# An antibody interface on the flagellar export chaperone FliS

The target is FliS from Aneurinibacillus: MTNLAAQQYKQNSVLTATPGEVTLQLYNGLVKFIKMAIASAEQGEIQAVNTNLIKSQDILRELLCTLNMEYPVAKDMAAMYEYMLERLIKANTTKEQAIMEEVLGYAEDFRNTWQQALKLMK

The starting binder is an antibody Fv: VH: QVQLVQSGAEVKKPGSSVKVSCKASGYTFTNNAISWVRQAPGQGLEWIGGILPLSDATNYNAKFQGRVTITVDKSTTTAYMELSSLRSEDTAVYFCARLLYTDDQFSMDVWGQGTTVTVSS VL: DIQMTQSPSSLSASVGDRVTITCKASQSISNELAWYQQKPGKAPKFLIYAAGSLQSGVPDRFSGSGSGTDFTLTISSLQPEDFATYFCQQTYSTPFTFGQGTKLEIK

Predicted starting complex, target first:
């Protein structure tokens, strides 16, 4: 059985930028937009909260589309991305900063773990 | 409190295999890589390889490539290192360690107590 | 592989002395260097990451410095519990190689 990291390596044999590096940029964007939404909520900028949470949701939809479901780990990742997406939709409806902070924690964990995978594989 | 507890000492004959376990507790197992390091009697430390439990991504020191397999069981939060085709020079204490990831770099912040593997005929 | 060379291989010192151990990398590793202390029969104990950042609970008499290829560990006033073997490790790229160790002995 091929793991996610090994499958990414096979897909990227001819690319100058690997899908692993693209995925890291998606996590960086996700963290960025959730942080901007939180900062906007603290300033009472409701339209900016909406804009940044929608961008965050779009990144999660992209992350879901990139998963190779043939690998067992992708199933667990998809479940978490779907949960995060649900929570961000609720956060946008309610403007609850606590929900934004919950999802930020998960996003930072994914980014950190993905950075570790890339570093370990170098 | 973060803790790594390893399986007990092993005495093995040349040509056989050994599988050492490393039970992790006190943190979210999938958040950090685990690596394996060995120390032959009176010698320094030698990095064997590592695994990231979330993705099963692995990397092995080329010295051990083909003889070592590192795996995890997420349901028991346990890492394993199996070394095959044992030789007398594989006699060492084998450590697992958690790879803490801070400021875009690794460090081995928590170590198991070590497992002595003795290979003799 | 990146080779890590420590100097000296062994060192005798007295309680209260200032001790410096060096570690040299065969290529630049930026600041991606960790230091460990190991006492006989024990697992290594993590001291320092990023060349100079002390782990929580490590006494401030320990300090680290360096970047690129040349690194130092300094113990400003040696205590009885500091007699041990010290290892540097590069964490820049796999395999994450260690220096050969510096044994610090009581004089």
């Amino acid at each position: 059985m091929t793991n996610l990291a090994a499958q990414q390596y096979k897909q990227n044999s001819v690319l100058t930028a690997t899908p692993g590096e693209v995925t890291l940029q998606l996590y960086n964007g996700l963290v960025k937009f959730i942080k901007m939404a939180i900062a906007s909520a603290e300033q009472g900028e409701i339209q900016a909260v909406n804009t940044n949470l929608i961008k965050s949701q779009d990144i999660l939809r992209e992350l879901l589309c990139t998963l190779n479901m043939e690998y067992p780990v992708a199933k667990d990742m998809a479940a978490m991305y779907e949960y995060m997406l649900e929570r961000l939709i609720k956060a946008n409806t309610t403007k609850e900063q606590a929900i934004m902070e919950e999802v930020l924690g998960y996003a930072e964990d994914f980014r950190n773990t993905w950075q570790q995978a890339l570093k370990l594989m170098k | 409190q973060v803790q790594l507890v390893q399986s007990g000492a092993e005495v093995k004959k040349p040509g056989s295999s050994v599988k050492v376990s490393c039970k992790a507790s006190g943190y979210t197992f999938t958040n950090n890589a685990i690596s394996w390091v060995r120390q032959a009697p009176g010698q320094g430390l030698e990095w064997i390889g590592g695994i990231l439990p979330l993705s099963d991504a692995t990397n092995y020191n080329a010295k051990f490539q083909g003889r070592v397999t590192i795996t995890v069981d997420k349901s028991t939060t346990t890492a394993y290192m199996e070394l095959s085709s044992l030789r007398s020079e594989d006699t060492a204490v084998y450590f697992c360690a958690r790879l803490l990831y801070t400021d875009d770099q690794f460090s081995m912040d928590v170590w198991g107590q070590g497992t002595t593997v003795t290979v003799s005929s | 592989d990146i080779q890590m060379t420590q100097s000296p291989s062994s060192l005798s010192a007295s309680v209260g002395d200032r001790v410096t151990i060096t570690c040299k990398a065969s290529q630049s590793i930026s600041n991606e260097l960790a230091w460990y202390q190991q006492k006989p029969g024990k697992a290594p104990k993590f001291l320092i990451y990023a060349a100079g950042s002390l782990q929580s609970g490590v006494p401030d008499r320990f300090s680290g410095s360096g970047s690129g290829t040349d690194f130092t560990l300094t113990i400003s006033s040696l205590q009885p519990e500091d007699f041990a073997t010290y290892f540097c490790q590069q964490t820049y790229s796999t395999p994450f190689t260690f220096g050969q160790g510096t044994k610090l002995e009581i004089k």

The site centres on the target's last helix and C terminus, from Asp109 to Lys122, with Val73 and Met77 nearby. Binder residues carry the prefix H: (heavy) or L: (light), target residues have none, and numbering is sequential along each chain. Nothing here is measured in a laboratory: both structures and outcomes are computed. Each variant is built on the incumbent, the best design so far, and compared with it.

## The heavy chain along the last helix

Problem: H:Asp104, in CDR-H3, only grazes Gln115 and Lys119. Does H:D104T favour binding or disfavour it?

Solution: It strongly disfavours predicted binding, and the starting design stays. The variant has no reliably modelled pose. The aspartate's faint contacts do not explain so large a loss.

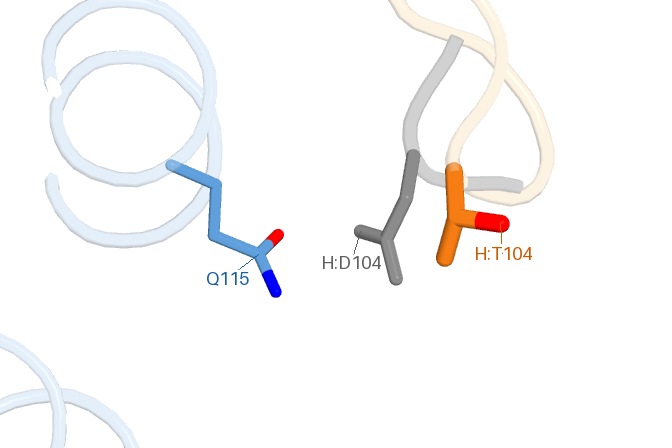
H:D104T beside Gln115, with the old side chain gray, the new one orange and the target blue. Throughout, dashed lines are the polar contacts of just the one model drawn; a bond that most other predictions lack is treated as absent in the text.

Problem: H:Ala33, in CDR-H1, makes a backbone hydrogen bond to Gln116, and H:Ala57, in CDR-H2, rests against Met121. Is H:A33V/H:A57I a good or bad idea for binding?

Solution: A good idea: predicted affinity rises, and this becomes the incumbent. The pose shifts. H:Val33 keeps the hydrogen bond and lies against Gln116 and Leu120, while H:Ile57 touches Leu120 and Met121. The larger branched side chains probably bury more nonpolar surface, though neither can be credited alone.

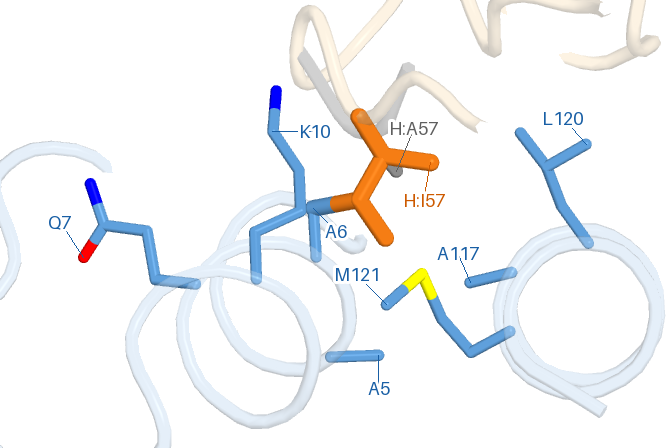
H:A57I, with target residues including Ala117, Leu120 and Met121.

Problem: H:Phe106, in CDR-H3, lies against Gln115, Gln116 and Lys119, while L:Asn31, in CDR-L1, has no lasting target contact. What does H:F106H/L:N31D do to binding?

Solution: It weakens predicted binding and is dropped. H:His106 retains only Lys119, and L:Asp31 finds no partner. H:Asn31 gains a hydrogen bond to Thr113, but H:Val33 loses its bond to Gln116. The reduced contact with Gln116 may matter, as may the added charge.

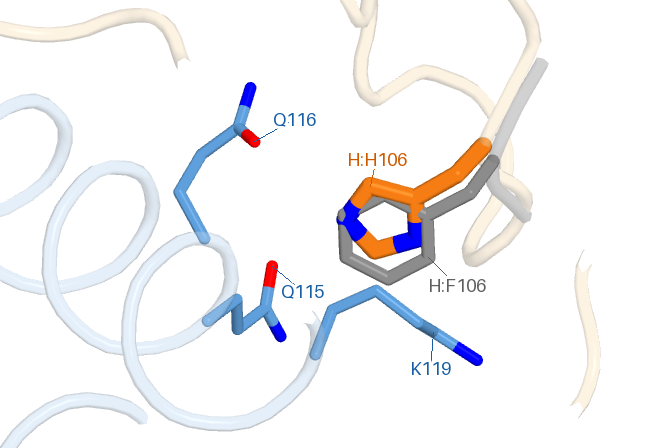
H:F106H with Gln115, Gln116 and Lys119.

## CDR-H2 and CDR-H3

Problem: H:Ser55, in CDR-H2, makes no consistent target contact, and L:Ser93, in CDR-L3, touches Lys122. Imagine a binder differing from the incumbent only by H:S55Y/L:S93D. How would its affinity compare?

Solution: Its predicted affinity is higher, and both mutations carry forward. In a shifted pose, H:Tyr55 meets Val73, Met77, Thr113, Trp114 and Ala117, while L:Asp93 only brushes Lys122. A broad ring plausibly suits this mostly hydrophobic patch, though this pair does not separate the two effects.

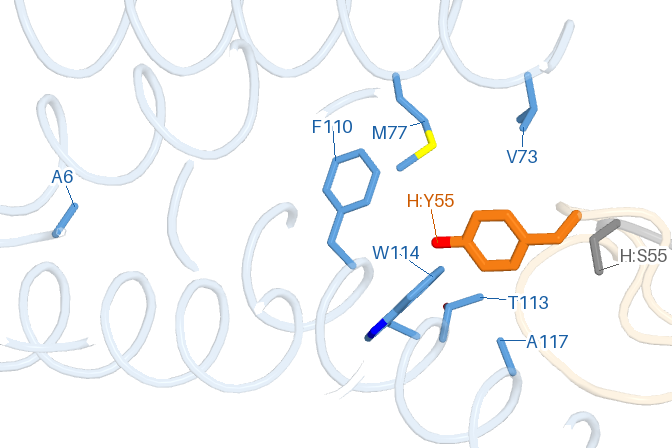
H:S55Y, with target residues including Val73, Met77, Thr113, Trp114 and Ala117.

Problem: H:Phe106 now contacts Gln116 and Lys119. Which direction does binding move with H:F106D?

Solution: Predicted binding stays about flat, so the incumbent stands. H:Asp106 hydrogen-bonds to Gln116 and forms a salt bridge with Lys119. These polar contacts appear to compensate for the lost ring. Unlike histidine, aspartate engages both residues.

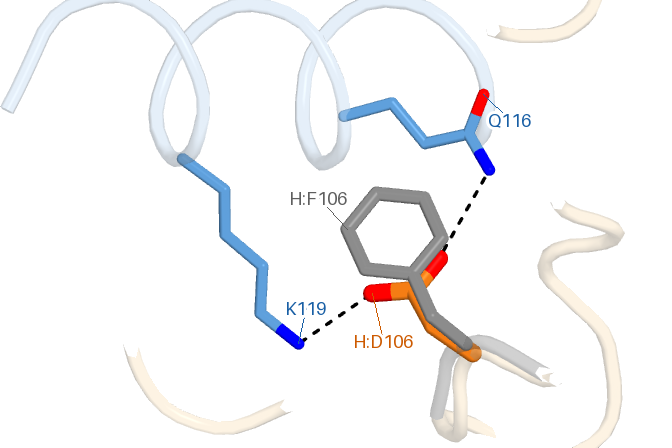
H:F106D with Gln116 and Lys119, the old binder superimposed on the new pose.

Problem: H:Tyr55 covers the patch around Met77 and Trp114, and L:Glu32, in CDR-L1, forms a salt bridge with Lys119. Does H:Y55R/L:E32D favour binding or disfavour it?

Solution: It heavily disfavours modelled binding and is discarded. H:Arg55 merely skims Tyr71 and Val73, and L:Asp32 loses the salt bridge. Charged arginine probably suits the patch poorly, and aspartate may be too short to reach the lysine. Their shares of the loss are unknown.

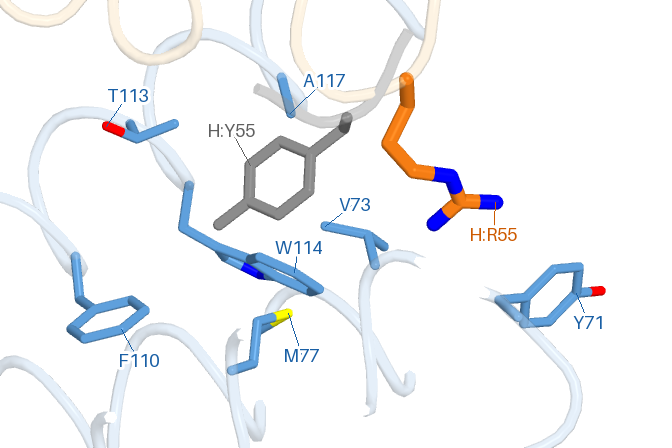
H:Y55R, with target residues including Tyr71, Val73, Met77 and Trp114.

Problem: H:Tyr55 spans Val73, Met77, Thr113, Trp114 and Ala117. Is H:Y55V alone a good or bad idea for binding?

Solution: A bad idea: predicted binding drops, and tyrosine stays. H:Val55 makes only a glancing contact with Val73. Hydrophobicity seems insufficient when the side chain is too short to cover the patch.

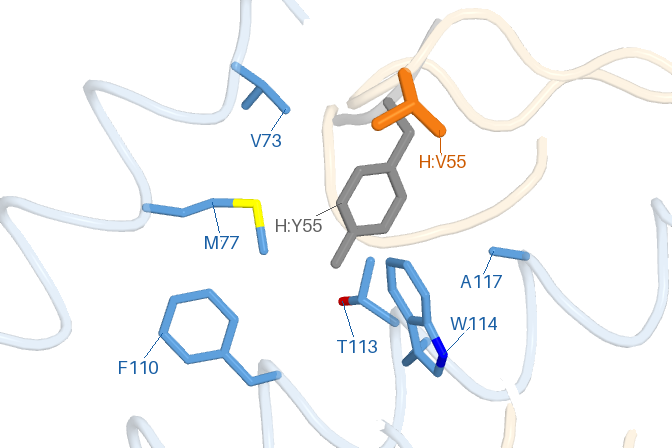
H:Y55V, with target residues including Val73, Met77 and Trp114.

Problem: H:Tyr55 occupies the same patch, and H:Asp104 just reaches Gln115. What does H:Y55M/H:D104F do to binding?

Solution: It weakens computed binding, so neither mutation is kept. H:Met55 contacts only Trp114, and H:Phe104 grazes Arg111. Flexible methionine probably covers the patch less well than a ring, but removing H:Asp104, already costly once, may contribute.

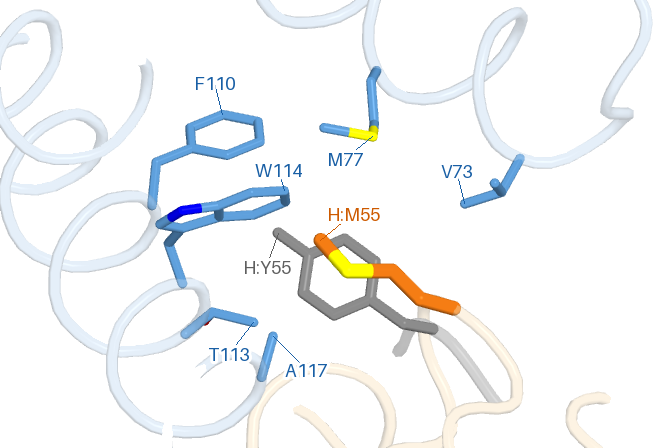
H:Y55M, with target residues including Met77, Thr113 and Trp114.

## CDR-L3 and the target's C-terminal end

Problem: L:Thr94, in CDR-L3, lightly touches Lys119 and Leu120. Imagine the incumbent with only L:T94V changed. How would its affinity compare?

Solution: Its predicted affinity is higher, making it the new incumbent. L:Val94 brushes the same residues and Lys122. Replacing a hydroxyl with a methyl may suit the surroundings of Leu120, but such faint contacts leave the gain largely unexplained.

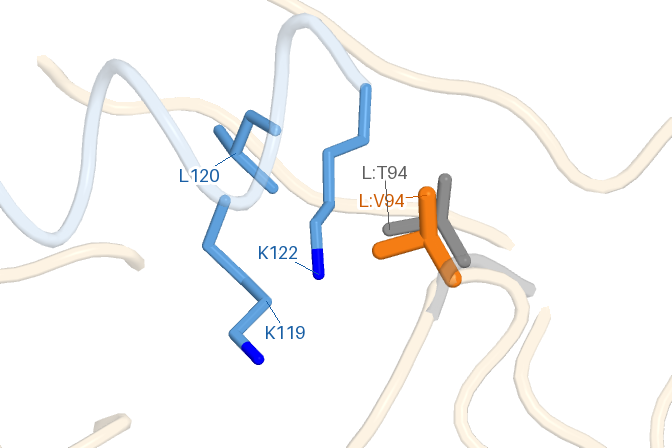
L:T94V with Lys119, Leu120 and Lys122.

Problem: H:Leu52, in CDR-H2, sits against Thr113, Gln116 and Ala117, while L:Val94 skims Lys119, Leu120 and Lys122. Which direction does binding move with H:L52M/L:V94D?

Solution: Nowhere much in the prediction, and the incumbent remains. H:Met52 keeps leucine's partners, and L:Asp94 settles against Lys122 with a hydrogen bond between their backbones. Nearby, H:Leu54 and H:Tyr55 gain contacts with Phe110 but lose Val73 and Ala117, respectively. Gains and losses may cancel.

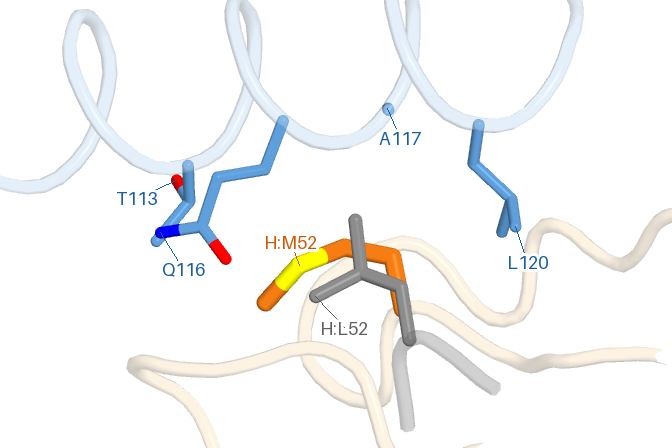
H:L52M with Thr113, Gln116, Ala117 and Leu120.

Problem: In CDR-L3, L:Thr91 makes a backbone hydrogen bond to Lys119, and L:Tyr92 makes them to Lys119 and Lys122. Does L:T91V/L:Y92K favour binding or disfavour it?

Solution: Neither, it seems from the prediction, and the pair is not adopted. Both positions keep their bonds to Lys119, though the bond to Lys122 disappears. Contacts made through the backbone probably depend little on these side chains.

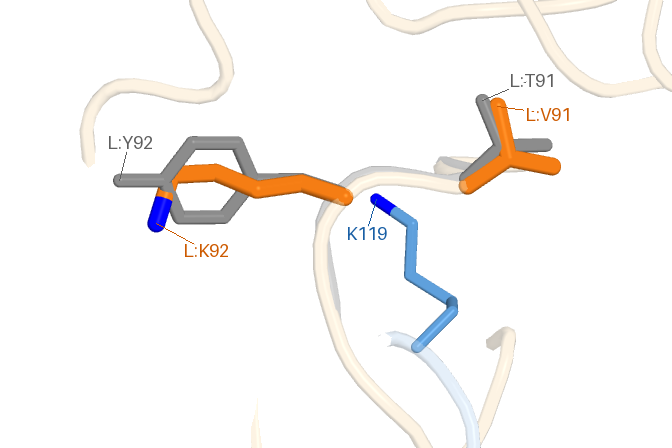
L:T91V/L:Y92K with Lys119, the old binder superimposed on the new pose.

## CDR-H2 and CDR-H1

Problem: In CDR-H2, H:Gly50 scarcely reaches Leu120, and H:Leu52 contacts Thr113, Gln116 and Ala117. Is H:G50P/H:L52F a good or bad idea for binding?

Solution: A bad idea: predicted binding drops sharply, and the incumbent stays. Both new residues press against Leu120, and H:Phe52 keeps leucine's partners. However, H:Asn31 loses its backbone hydrogen bonds to Thr113 and Gln116, and H:Val33 loses its own to Gln116. Rigid proline, bulky phenylalanine or both may hold CDR-H1 out of position, outweighing the extra packing.

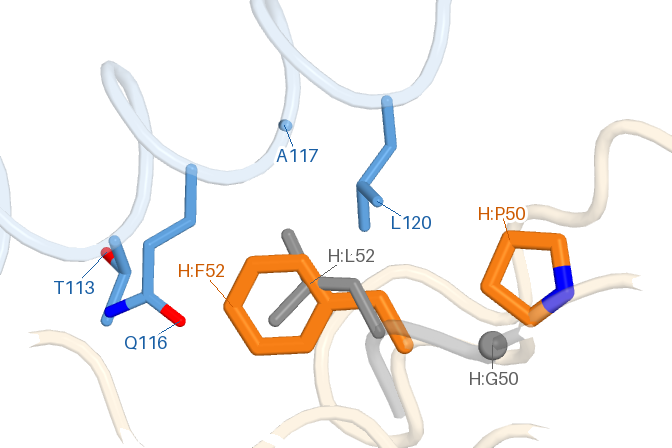
H:G50P/H:L52F with Thr113, Gln116, Ala117 and Leu120.

Problem: H:Tyr55 now rests on Met77, Thr113, Trp114 and Ala117. What does the reversion H:Y55S do to binding?

Solution: It weakens predicted binding, so tyrosine is retained. H:Ser55 has no persistent target contact, and H:Asn31 loses its backbone bonds. Because L:Asp93 remains, this variant isolates a benefit of the tyrosine, probably from covering the patch.

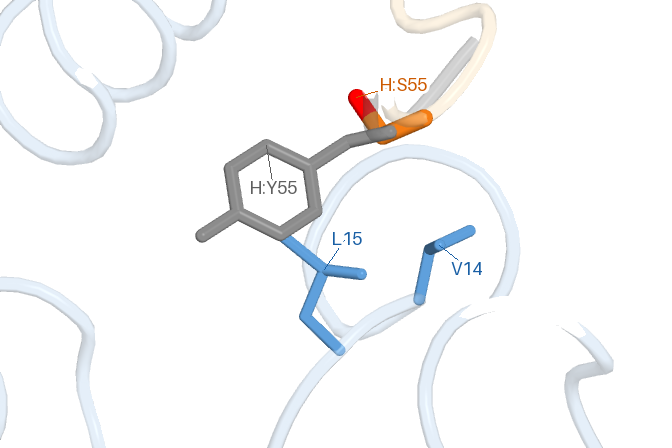
H:Y55S with Val14 and Leu15, the old binder superimposed on the new pose.

Problem: H:Asn31, in CDR-H1, makes backbone hydrogen bonds to Thr113 and Gln116, and L:Val94 grazes Lys119, Leu120 and Lys122. Imagine the incumbent with H:N31Y/L:V94L. How would its affinity compare?

Solution: Predicted affinity is comparable, and the incumbent holds. H:Tyr31 keeps the bonds and adds packing against Asp109 and Phe110, while L:Leu94 meets Leu120. These gains may be offset elsewhere, as L:Glu32 loses its salt bridge and H:Tyr55 loses Thr113.

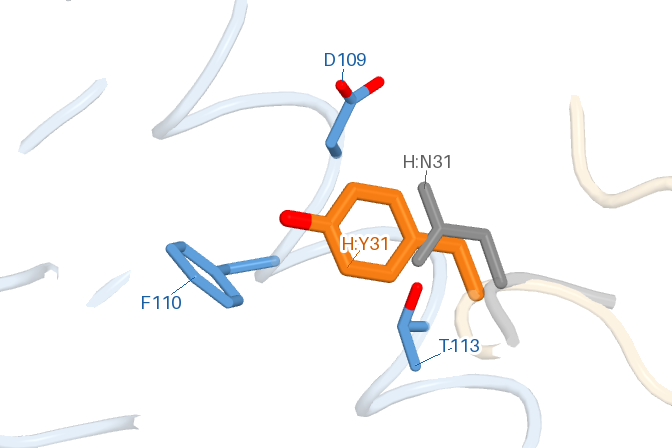
H:N31Y with Asp109, Phe110 and Thr113.

## The whole interface

The best design carries H:A33V/H:S55Y/H:A57I/L:S93D/L:T94V. It is predicted to bind far better than the start, with a confidently modelled interface.

Its sequence is: VH: QVQLVQSGAEVKKPGSSVKVSCKASGYTFTNNVISWVRQAPGQGLEWIGGILPLYDITNYNAKFQGRVTITVDKSTTTAYMELSSLRSEDTAVYFCARLLYTDDQFSMDVWGQGTTVTVSS VL: DIQMTQSPSSLSASVGDRVTITCKASQSISNELAWYQQKPGKAPKFLIYAAGSLQSGVPDRFSGSGSGTDFTLTISSLQPEDFATYFCQQTYDVPFTFGQGTKLEIK

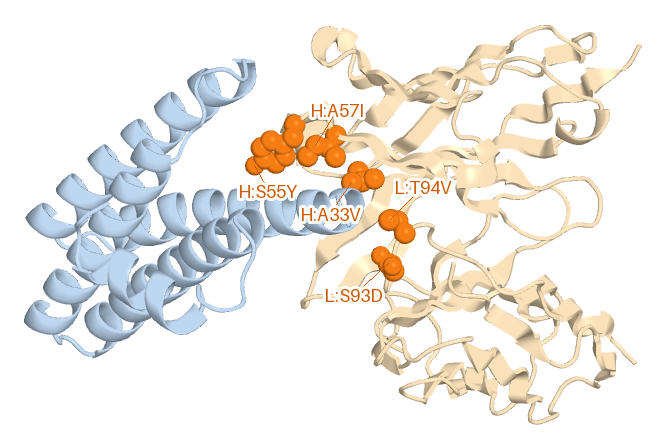
The final complex, with the target pale blue, the binder pale orange and side chains that differ from the start as orange spheres.

The predictions favour nonpolar coverage of two patches. Around Met77 and Trp114, they prefer tyrosine's broad ring at H:55 to serine or valine, and paired mutations bringing methionine or arginine also fare worse. Around Leu120 and Met121, they favour the branched pair H:Val33 and H:Ile57, with an aliphatic residue such as H:Leu52 alongside. At L:94, valine is preferred to threonine for unclear reasons.

Polar contacts complete the modelled interface. CDR-H1 makes backbone bonds to Thr113 and Gln116, H:Tyr101 bonds to Gln115, and H:Asn59 to the Leu120 backbone. Lys119 is held by CDR-L3 backbone bonds and the long acidic L:Glu32. At H:106, either phenylalanine or aspartate serves, each engaging both Gln116 and Lys119.

The predictions argue against replacing H:Asp104 merely because it makes little contact, giving up the ring at H:55, or combining proline at H:50 with phenylalanine at H:52. They favour added packing that leaves the helix's polar side chains with binding partners.